# A nanobody against a Pseudomonas Hpt domain

The surface this nanobody covers on its target, an Hpt domain-containing protein from Pseudomonas, is mostly helical: a patch of phenylalanines bordered by charged side chains, with the N-terminal tail alongside. All structures and binding effects here are computed, not observed.

Target: MVFFNRGCLEAVTKGERLAQYDLLAALLESGREDYAKLQVYLKKPDRTELREFSSKLRGVALVVGSEFLVKACVRLEKACASPDSNLEQIYRDGHFLKFNMEVFERAISAELASRN

Starting nanobody: QVQLQESGGGLVQAGGSLRLSCAASEHTSSIYVAGWFRQAPGKEREFVAAILVDDGETYYADSVKGRFTISRDNAKRTQYLQMSSLKPEDTAVYYCAALIRLPGGGYYDFEIYWGQGTQVTVSS

Computed backbone of the complex, before any changes:
Amino acid sequence: MVFFNRGCLEAVTKGERLAQYDLLAALLESGREDYAKLQVYLKKPDRTELREFSSKLRGVALVVGSEFLVKACVRLEKACASPDSNLEQIYRDGHFLKFNMEVFERAISAELASRN
Amino acid sequence: QVQLQESGGGLVQAGGSLRLSCAASEHTSSIYVAGWFRQAPGKEREFVAAILVDDGETYYADSVKGRFTISRDNAKRTQYLQMSSLKPEDTAVYYCAALIRLPGGGYYDFEIYWGQGTQVTVSS
Repeated sequence: MVFFNRGCLEAVTKGERLAQYDLLAALLESGREDYAKLQVYLKKPDRTELREFSSKLRGVALVVGSEFLVKACVRLEKACASPDSNLEQIYRDGHFLKFNMEVFERAISAELASRN
Repeated sequence: QVQLQESGGGLVQAGGSLRLSCAASEHTSSIYVAGWFRQAPGKEREFVAAILVDDGETYYADSVKGRFTISRDNAKRTQYLQMSSLKPEDTAVYYCAALIRLPGGGYYDFEIYWGQGTQVTVSS
């Protein structure tokens, strides 16, 4: 429920074990690519780029039932959209998302390792 | 450099309770997320719980939800993990973690800091 929901994973893959493995492997690879992108964005934040990035990632997080990652995405989206947000808040919520992506990657890696 | 130190681990019977504590070696006001992770032998370190300092919202891994409670005493700059209804599968080294804005000005990066770990062993 926090990083991915096994019930959501089973529903998306119709319970097929090979399809679940392939989805987890794809999430790990795309997650590492997105993590690298976020690191670049946080060196010189652009509100539009970060909002689009977090919106796309929130979609993935919803599909796999990752509540913690959804929360991080929502916080960054709101910070980027709010005229009252300053640069410090964007950095704070951006780094919170980065933290969640690290935890998400570890959770996926642990799940893949358990299936070997 | 900030160092986190866990305490409160030990041996406990299944169904028992433990309370873990984590204190920072430096007094920093820049902690944004406080959390707990665990690592069983031969497994990856996994998330247990987190609390957001700014609004107190909490998050738990599915395996511990309803049994564990994370809290933070901001005046003492200490986070806690109250563990109840412990099971043998909760046996692990427990690490506290913090997302901290580094002091030093002109520097907008944040880092995750880890404690050294405390052993929790739950016997049948």

Numbering is sequential along each chain, with no antibody scheme. Replaced residues are always the binder's, and the partners they touch are the target's. Each mutant is built on, and compared with, the best design so far, called the incumbent.

## CDR2 and the charged contacts

Mutant 1 changes Asp55 to Gly and Arg101 to Lys. The originals form salt bridges with Arg75 and Glu88, respectively. How does this look for binding?

Prediction: Poor; binding deteriorates. No reliable pose emerges. Glycine gives up a charge and lysine shortens one's reach, so either could be responsible.

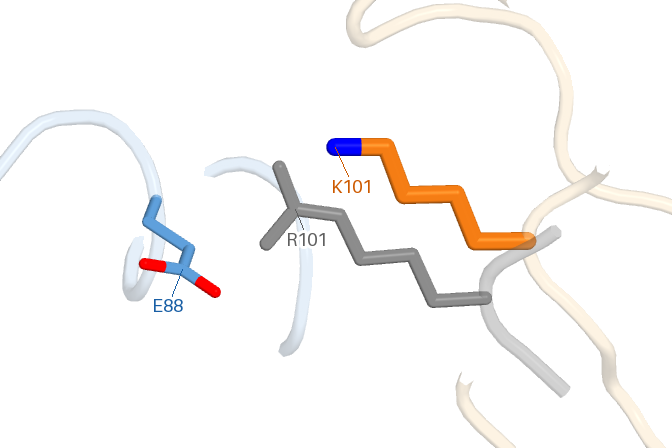
Arg101 to Lys near Glu88, with the old side chain gray, the new one orange and target residues blue. Here and below, any dashes link polar atoms that lie close in one sampled model; the discussion ignores those that don't recur across predictions.

Mutant 2 changes Asp54, which pairs with Arg75, to Pro, and Tyr59, which lies against Phe68 and Lys71, to His. Is it a stronger binder?

Prediction: No, a weaker one. Its placement is uncertain. Proline removes a charge and constrains the loop, while histidine offers less packing surface; both may matter.

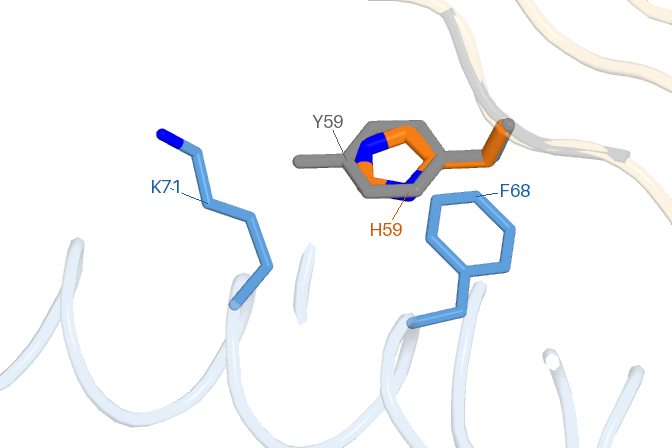
Tyr59 to His near Phe68 and Lys71, with the mutant laid onto the incumbent's pose.

## CDR3 and CDR1 along the Tyr91 helix

Mutant 3 changes Tyr108 to Lys and Ile112 to Lys. Tyr108 rests on Tyr91 and hydrogen-bonds to His95 through its backbone; Ile112 rests on Phe99. Is this likely to harm binding?

Prediction: No, it is likely beneficial, and this becomes the incumbent. Both lysines keep the old contacts, and Lys112 adds a salt bridge to Glu102. Lysine plausibly suits this spot because its hydrocarbon stem can cover a ring while its tip reaches an acid. Elsewhere, the binder's Tyr32 trades its hydrogen bond to Glu88 for bonds to Arg75 and Asp93.

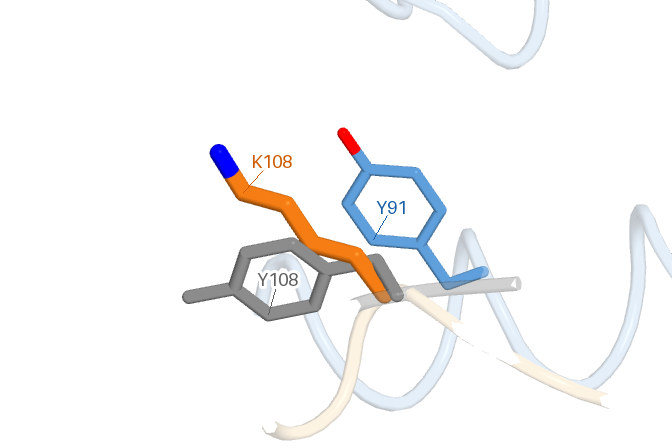
Tyr108 to Lys beside Tyr91.

Mutant 4 changes Tyr32 to Val. Besides those hydrogen bonds, the tyrosine packs against Arg92 and Phe96. Would the mutant lose grip?

Prediction: No, its grip would tighten, and Val32 is carried forward. Valine touches only Arg92, and the binder's Lys108 loses its backbone bond to His95. The contacts do not explain the gain, though a smaller side chain may fit more easily.

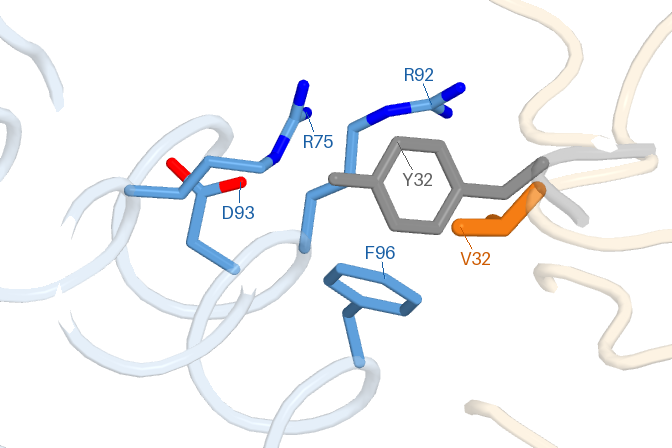
Tyr32 to Val among Arg75, Arg92, Asp93 and Phe96.

Mutant 5 changes Tyr107, which packs on Glu88, to Arg, and Phe110, which nestles against Tyr91, Arg92 and His95, to Tyr. Would binding remain the same?

Prediction: No, it would decrease. Tyr110 keeps the same partners, but Arg107 merely grazes Tyr91 and forms no salt bridge with Glu88. Lost packing at 107 is the likelier cause, though it is not isolated.

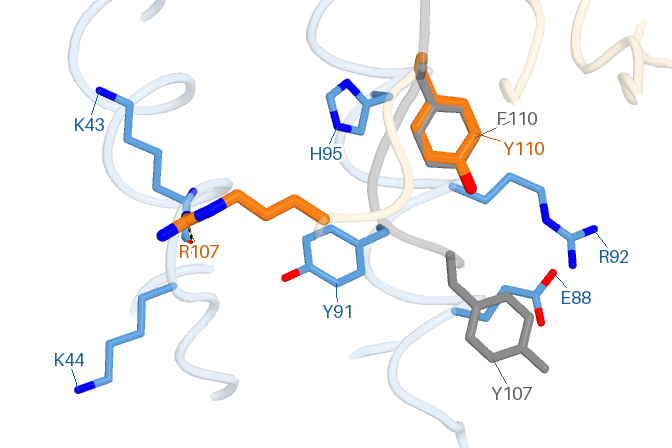
Phe110 to Tyr and Tyr107 to Arg, with Glu88, Tyr91, Arg92 and His95.

Mutant 6 changes Lys112 to Ile, at the position that covers Phe99 and pairs with Glu102. How does binding look?

Prediction: Very poor; it deteriorates sharply. Isoleucine touches both residues but cannot form the salt bridge. This lone reversal suggests that the charge pair matters greatly and contributed to mutant 3's gain.

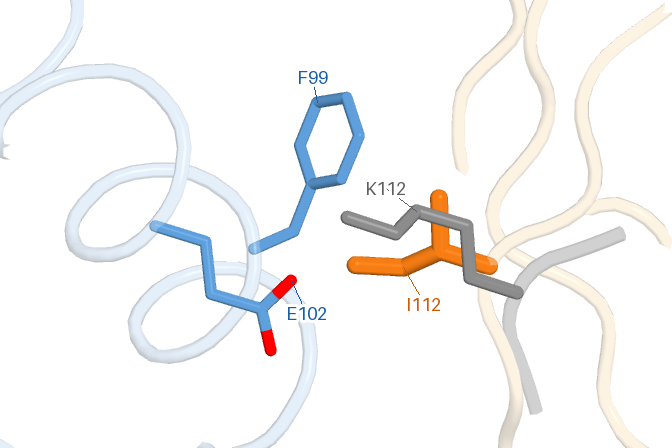
Lys112 to Ile beside Phe99 and Glu102.

## The aromatic centre and its rim

Mutant 7 changes Ala50, which just brushes Phe68, to Phe, and Leu99, which packs against His95 and Phe99, to Thr. Is it a stronger binder?

Prediction: No, a far weaker one, with no dependable pose. A ring at 50 may crowd the centre, while threonine may cover Phe99 poorly.

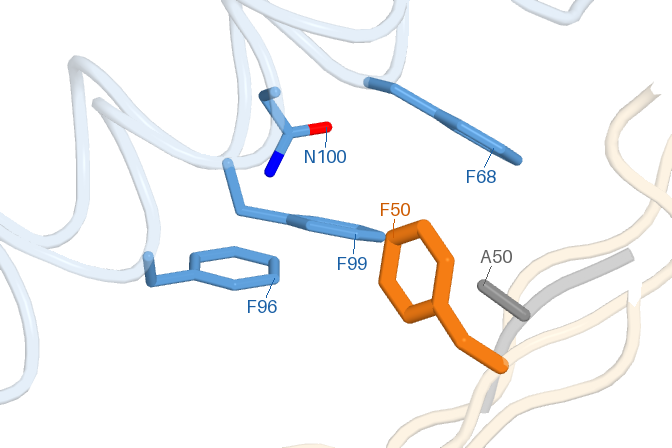
Ala50 to Phe near Phe68, Phe96 and Phe99.

Mutant 8 changes Tyr59, lying on Phe68 and Lys71, to Glu, and Arg101, paired with Glu88, to His. Is harm to binding likely?

Prediction: Yes, severe harm. Glu59 still meets Phe68 but sits near the like-charged Glu67, and His101 hardly reaches Glu88. The binder's Lys112 also ends up near Arg106. Repulsion and lost attraction probably add up.

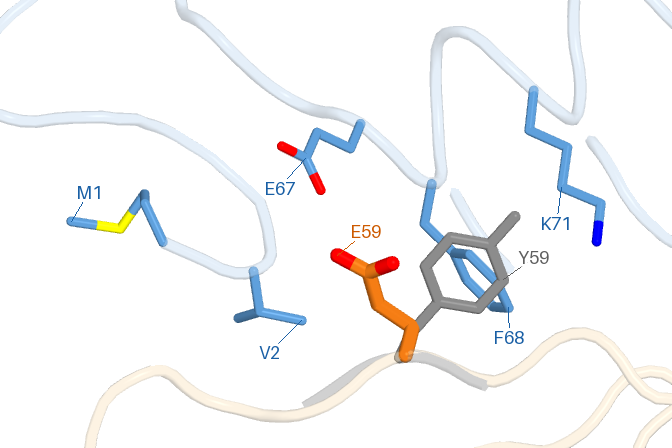
Tyr59 to Glu near Glu67, Phe68 and Lys71.

Mutant 9 changes Arg101 to Leu and Tyr107 to His. Both originals engage Glu88, by salt bridge and by packing, respectively. Would it lose grip?

Prediction: Yes, its grip would loosen greatly. The complex has no clear arrangement, perhaps because both holds on Glu88 are disturbed at once.

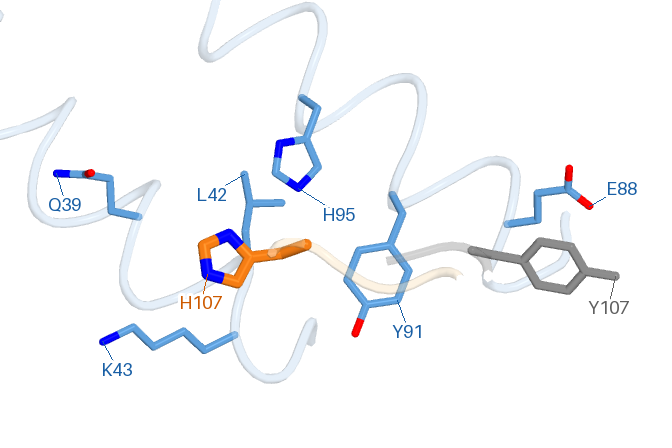
Tyr107 to His near Glu88 and Tyr91, with the mutant superimposed on the incumbent's pose.

Mutant 10 changes Leu52, which touches Lys71, Arg75 and Phe96, to Met, and Phe110, set against Tyr91, Arg92 and His95, to Gln. Would binding remain the same?

Prediction: No, it would fall steeply. The pose is unresolved. Swapping a well-packed ring for a polar amide seems the harsher change, but flexible methionine may share the blame.

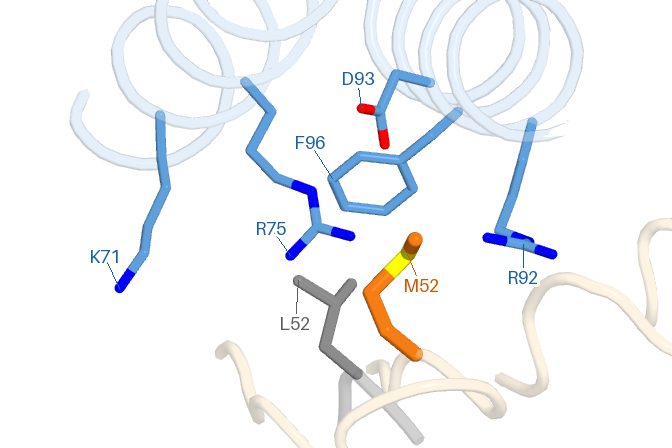
Leu52 to Met near Lys71, Arg75 and Phe96.

Mutant 11 changes only Arg101, the salt-bridge partner of Glu88, to Tyr. How does this look for binding?

Prediction: Very poor; binding drops markedly. Tyrosine scarcely touches Glu88, and the binder's Val32, Leu99 and Tyr107 lose contact with Arg92, His95 and Glu88, respectively. The ring apparently unsettles its neighbours as well as removing the charge.

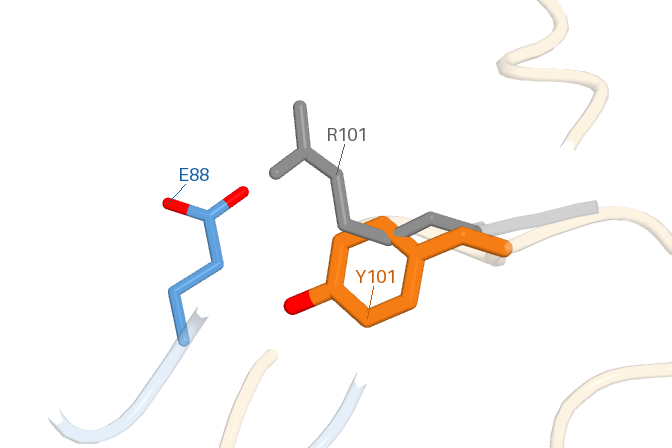
Arg101 to Tyr beside Glu88.

Mutant 12 changes Leu99, seated against His95 and Phe99, to Tyr. Is it a stronger binder?

Prediction: No, a much weaker one. No trustworthy pose is found. This central space probably accommodates leucine but not a long, rigid ring with a polar tip.

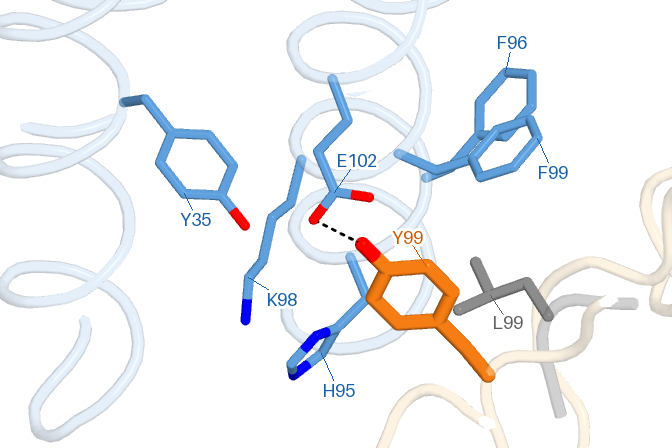
Leu99 to Tyr near His95, Phe96 and Phe99.

## The flanks at Glu88 and Lys71

Mutant 13 changes Tyr107, resting on Glu88, to Leu. Is this likely to harm binding?

Prediction: Yes, it is likely harmful. Leucine touches both Glu88 and Tyr91, so lost partners cannot explain the decline. A broad aromatic face may suit this edge better.

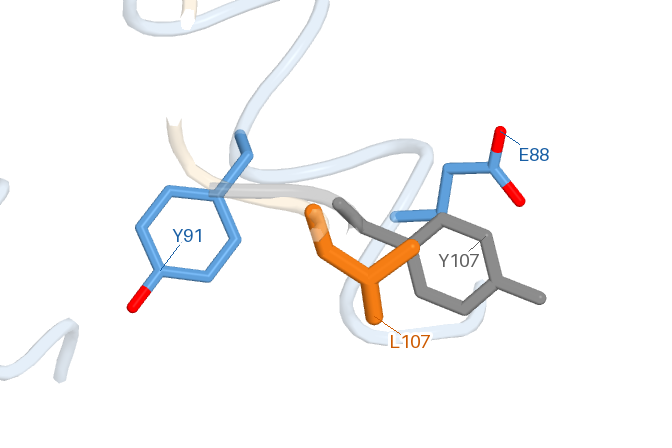
Tyr107 to Leu beside Glu88 and Tyr91.

Mutant 14 changes Leu52, in contact with Lys71, Arg75 and Phe96, to Ile. Would it lose grip?

Prediction: No, its grip stays about the same, and the incumbent stands. Isoleucine keeps Lys71 and Phe96 but leaves Arg75, while the binder's Val32 picks up Phe96. Similar hydrophobic bulk seems sufficient.

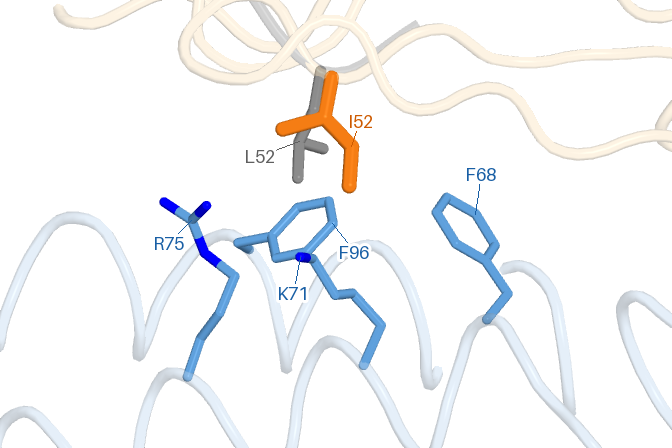
Leu52 to Ile among Phe68, Lys71, Arg75 and Phe96.

Mutant 15 changes Arg101 to Gln and Tyr107 to Trp, again the residues that pair with and pack on Glu88. Would binding remain the same?

Prediction: Yes, roughly, so neither replacement is kept. Gln101 only skims Glu88 and Arg92, while Trp107 spreads over Leu87, Glu88 and Tyr91. The larger ring may offset the missing salt bridge, or glutamine may simply be tolerated. Either way, that bridge is not indispensable.

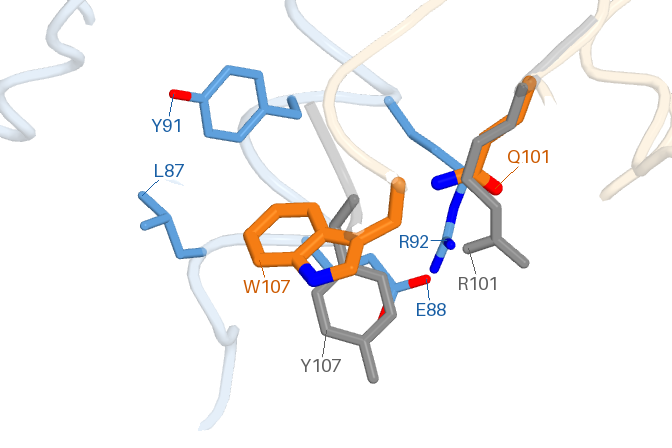
Tyr107 to Trp and Arg101 to Gln, with Leu87, Glu88, Tyr91 and Arg92.

Mutant 16 changes Glu57, which pairs with Lys71, to Asp, and Phe110, against Tyr91, Arg92 and His95, to Tyr. How does binding look?

Prediction: Promising; it improves, and both replacements join the incumbent. Asp57 keeps the salt bridge and also packs against Lys71, perhaps a snugger fit. Tyr110 retains the same partners. Neither earns sole credit, but the result casts further suspicion on Arg107 in mutant 5.

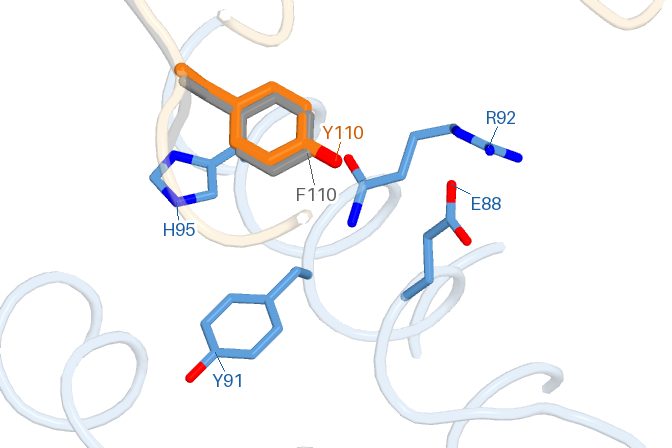
Phe110 to Tyr near Glu88, Tyr91, Arg92 and His95.

Mutant 17 changes Val33, which touches Phe96 and Phe99, to Leu, and Asp55, now paired with both Lys71 and Arg75, to Ala. Is it a stronger binder?

Prediction: No, a weaker one. Leu33 keeps its partners, Ala55 makes only glancing contact with Arg75, and the binder's Leu99 slips off Phe99. Lost salt bridges and central crowding could each contribute.

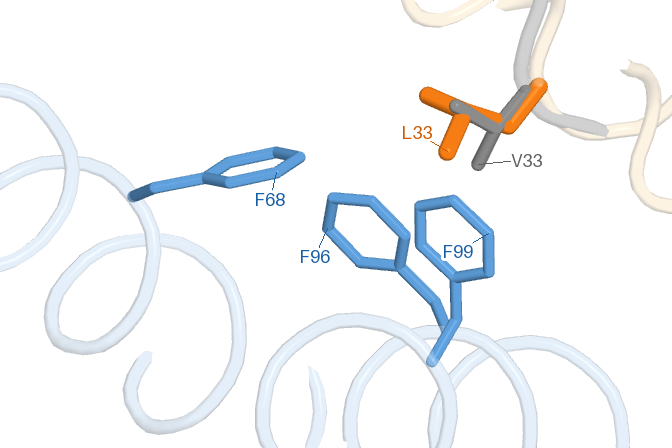
Val33 to Leu beside Phe68, Phe96 and Phe99.

Mutant 18 changes Val32, against Arg92, to Gly, and Tyr107, now covering Leu87, Glu88 and Tyr91, to Arg. Is harm to binding likely?

Prediction: Yes, considerable harm. Gly32 makes no lasting contact, and Arg107 again just grazes Tyr91. The binder's Val33 also leaves Phe99, and its Asp55 loses Lys71. Reduced packing at both replaced positions may loosen the wider interface.

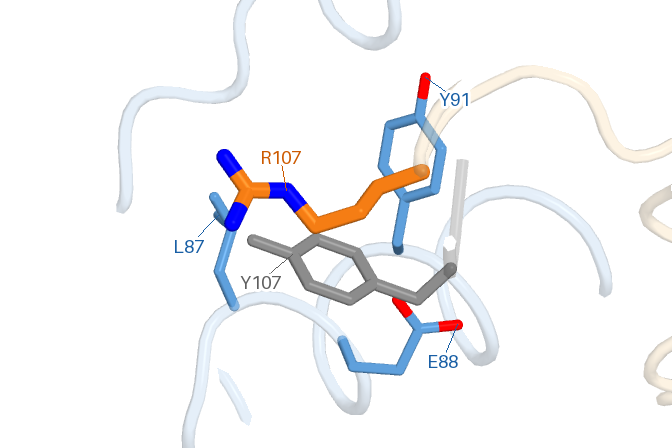
Tyr107 to Arg near Leu87, Glu88 and Tyr91.

## The whole interface

The best design is mutant 16, carrying Tyr32 to Val, Glu57 to Asp, Tyr108 to Lys, Phe110 to Tyr and Ile112 to Lys. It is predicted to bind far better than the start, with a confidently modelled interface.

Final nanobody: QVQLQESGGGLVQAGGSLRLSCAASEHTSSIVVAGWFRQAPGKEREFVAAILVDDGDTYYADSVKGRFTISRDNAKRTQYLQMSSLKPEDTAVYYCAALIRLPGGGYKDYEKYWGQGTQVTVSS

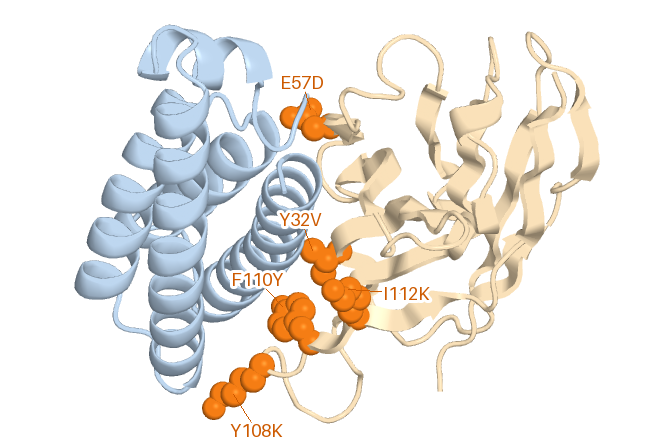
The final complex, with the target pale blue, the binder pale orange and side chains that differ from the start as orange spheres.

The predictions favor a closely fitted hydrophobic centre. The target's Phe68, Phe96 and Phe99 are covered by the binder's Val33, Ala50, Leu99 and Leu52 (or Ile), supported by framework Phe37 and Phe47 and by Tyr59. Along the target's Leu87, Glu88, Tyr91, Arg92 and His95, they favor large aromatic rings at binder positions 107 and 110, with compact valine at 32.

At the rim they favor complementary charges: binder acids at 54, 55 and 57 facing Lys71 and Arg75, and above all Lys112 facing Glu102. The binder's Arg101 suits Glu88, although glutamine serves when accompanied by Trp107.

The clearest things to avoid, each predicted to weaken binding on its own, are tyrosine at binder position 99 or 101, leucine at 107 and isoleucine at 112. Combined replacements also caution against arginine at 107, an acid at 59 near the target's Glu67, and removing the CDR2 acids.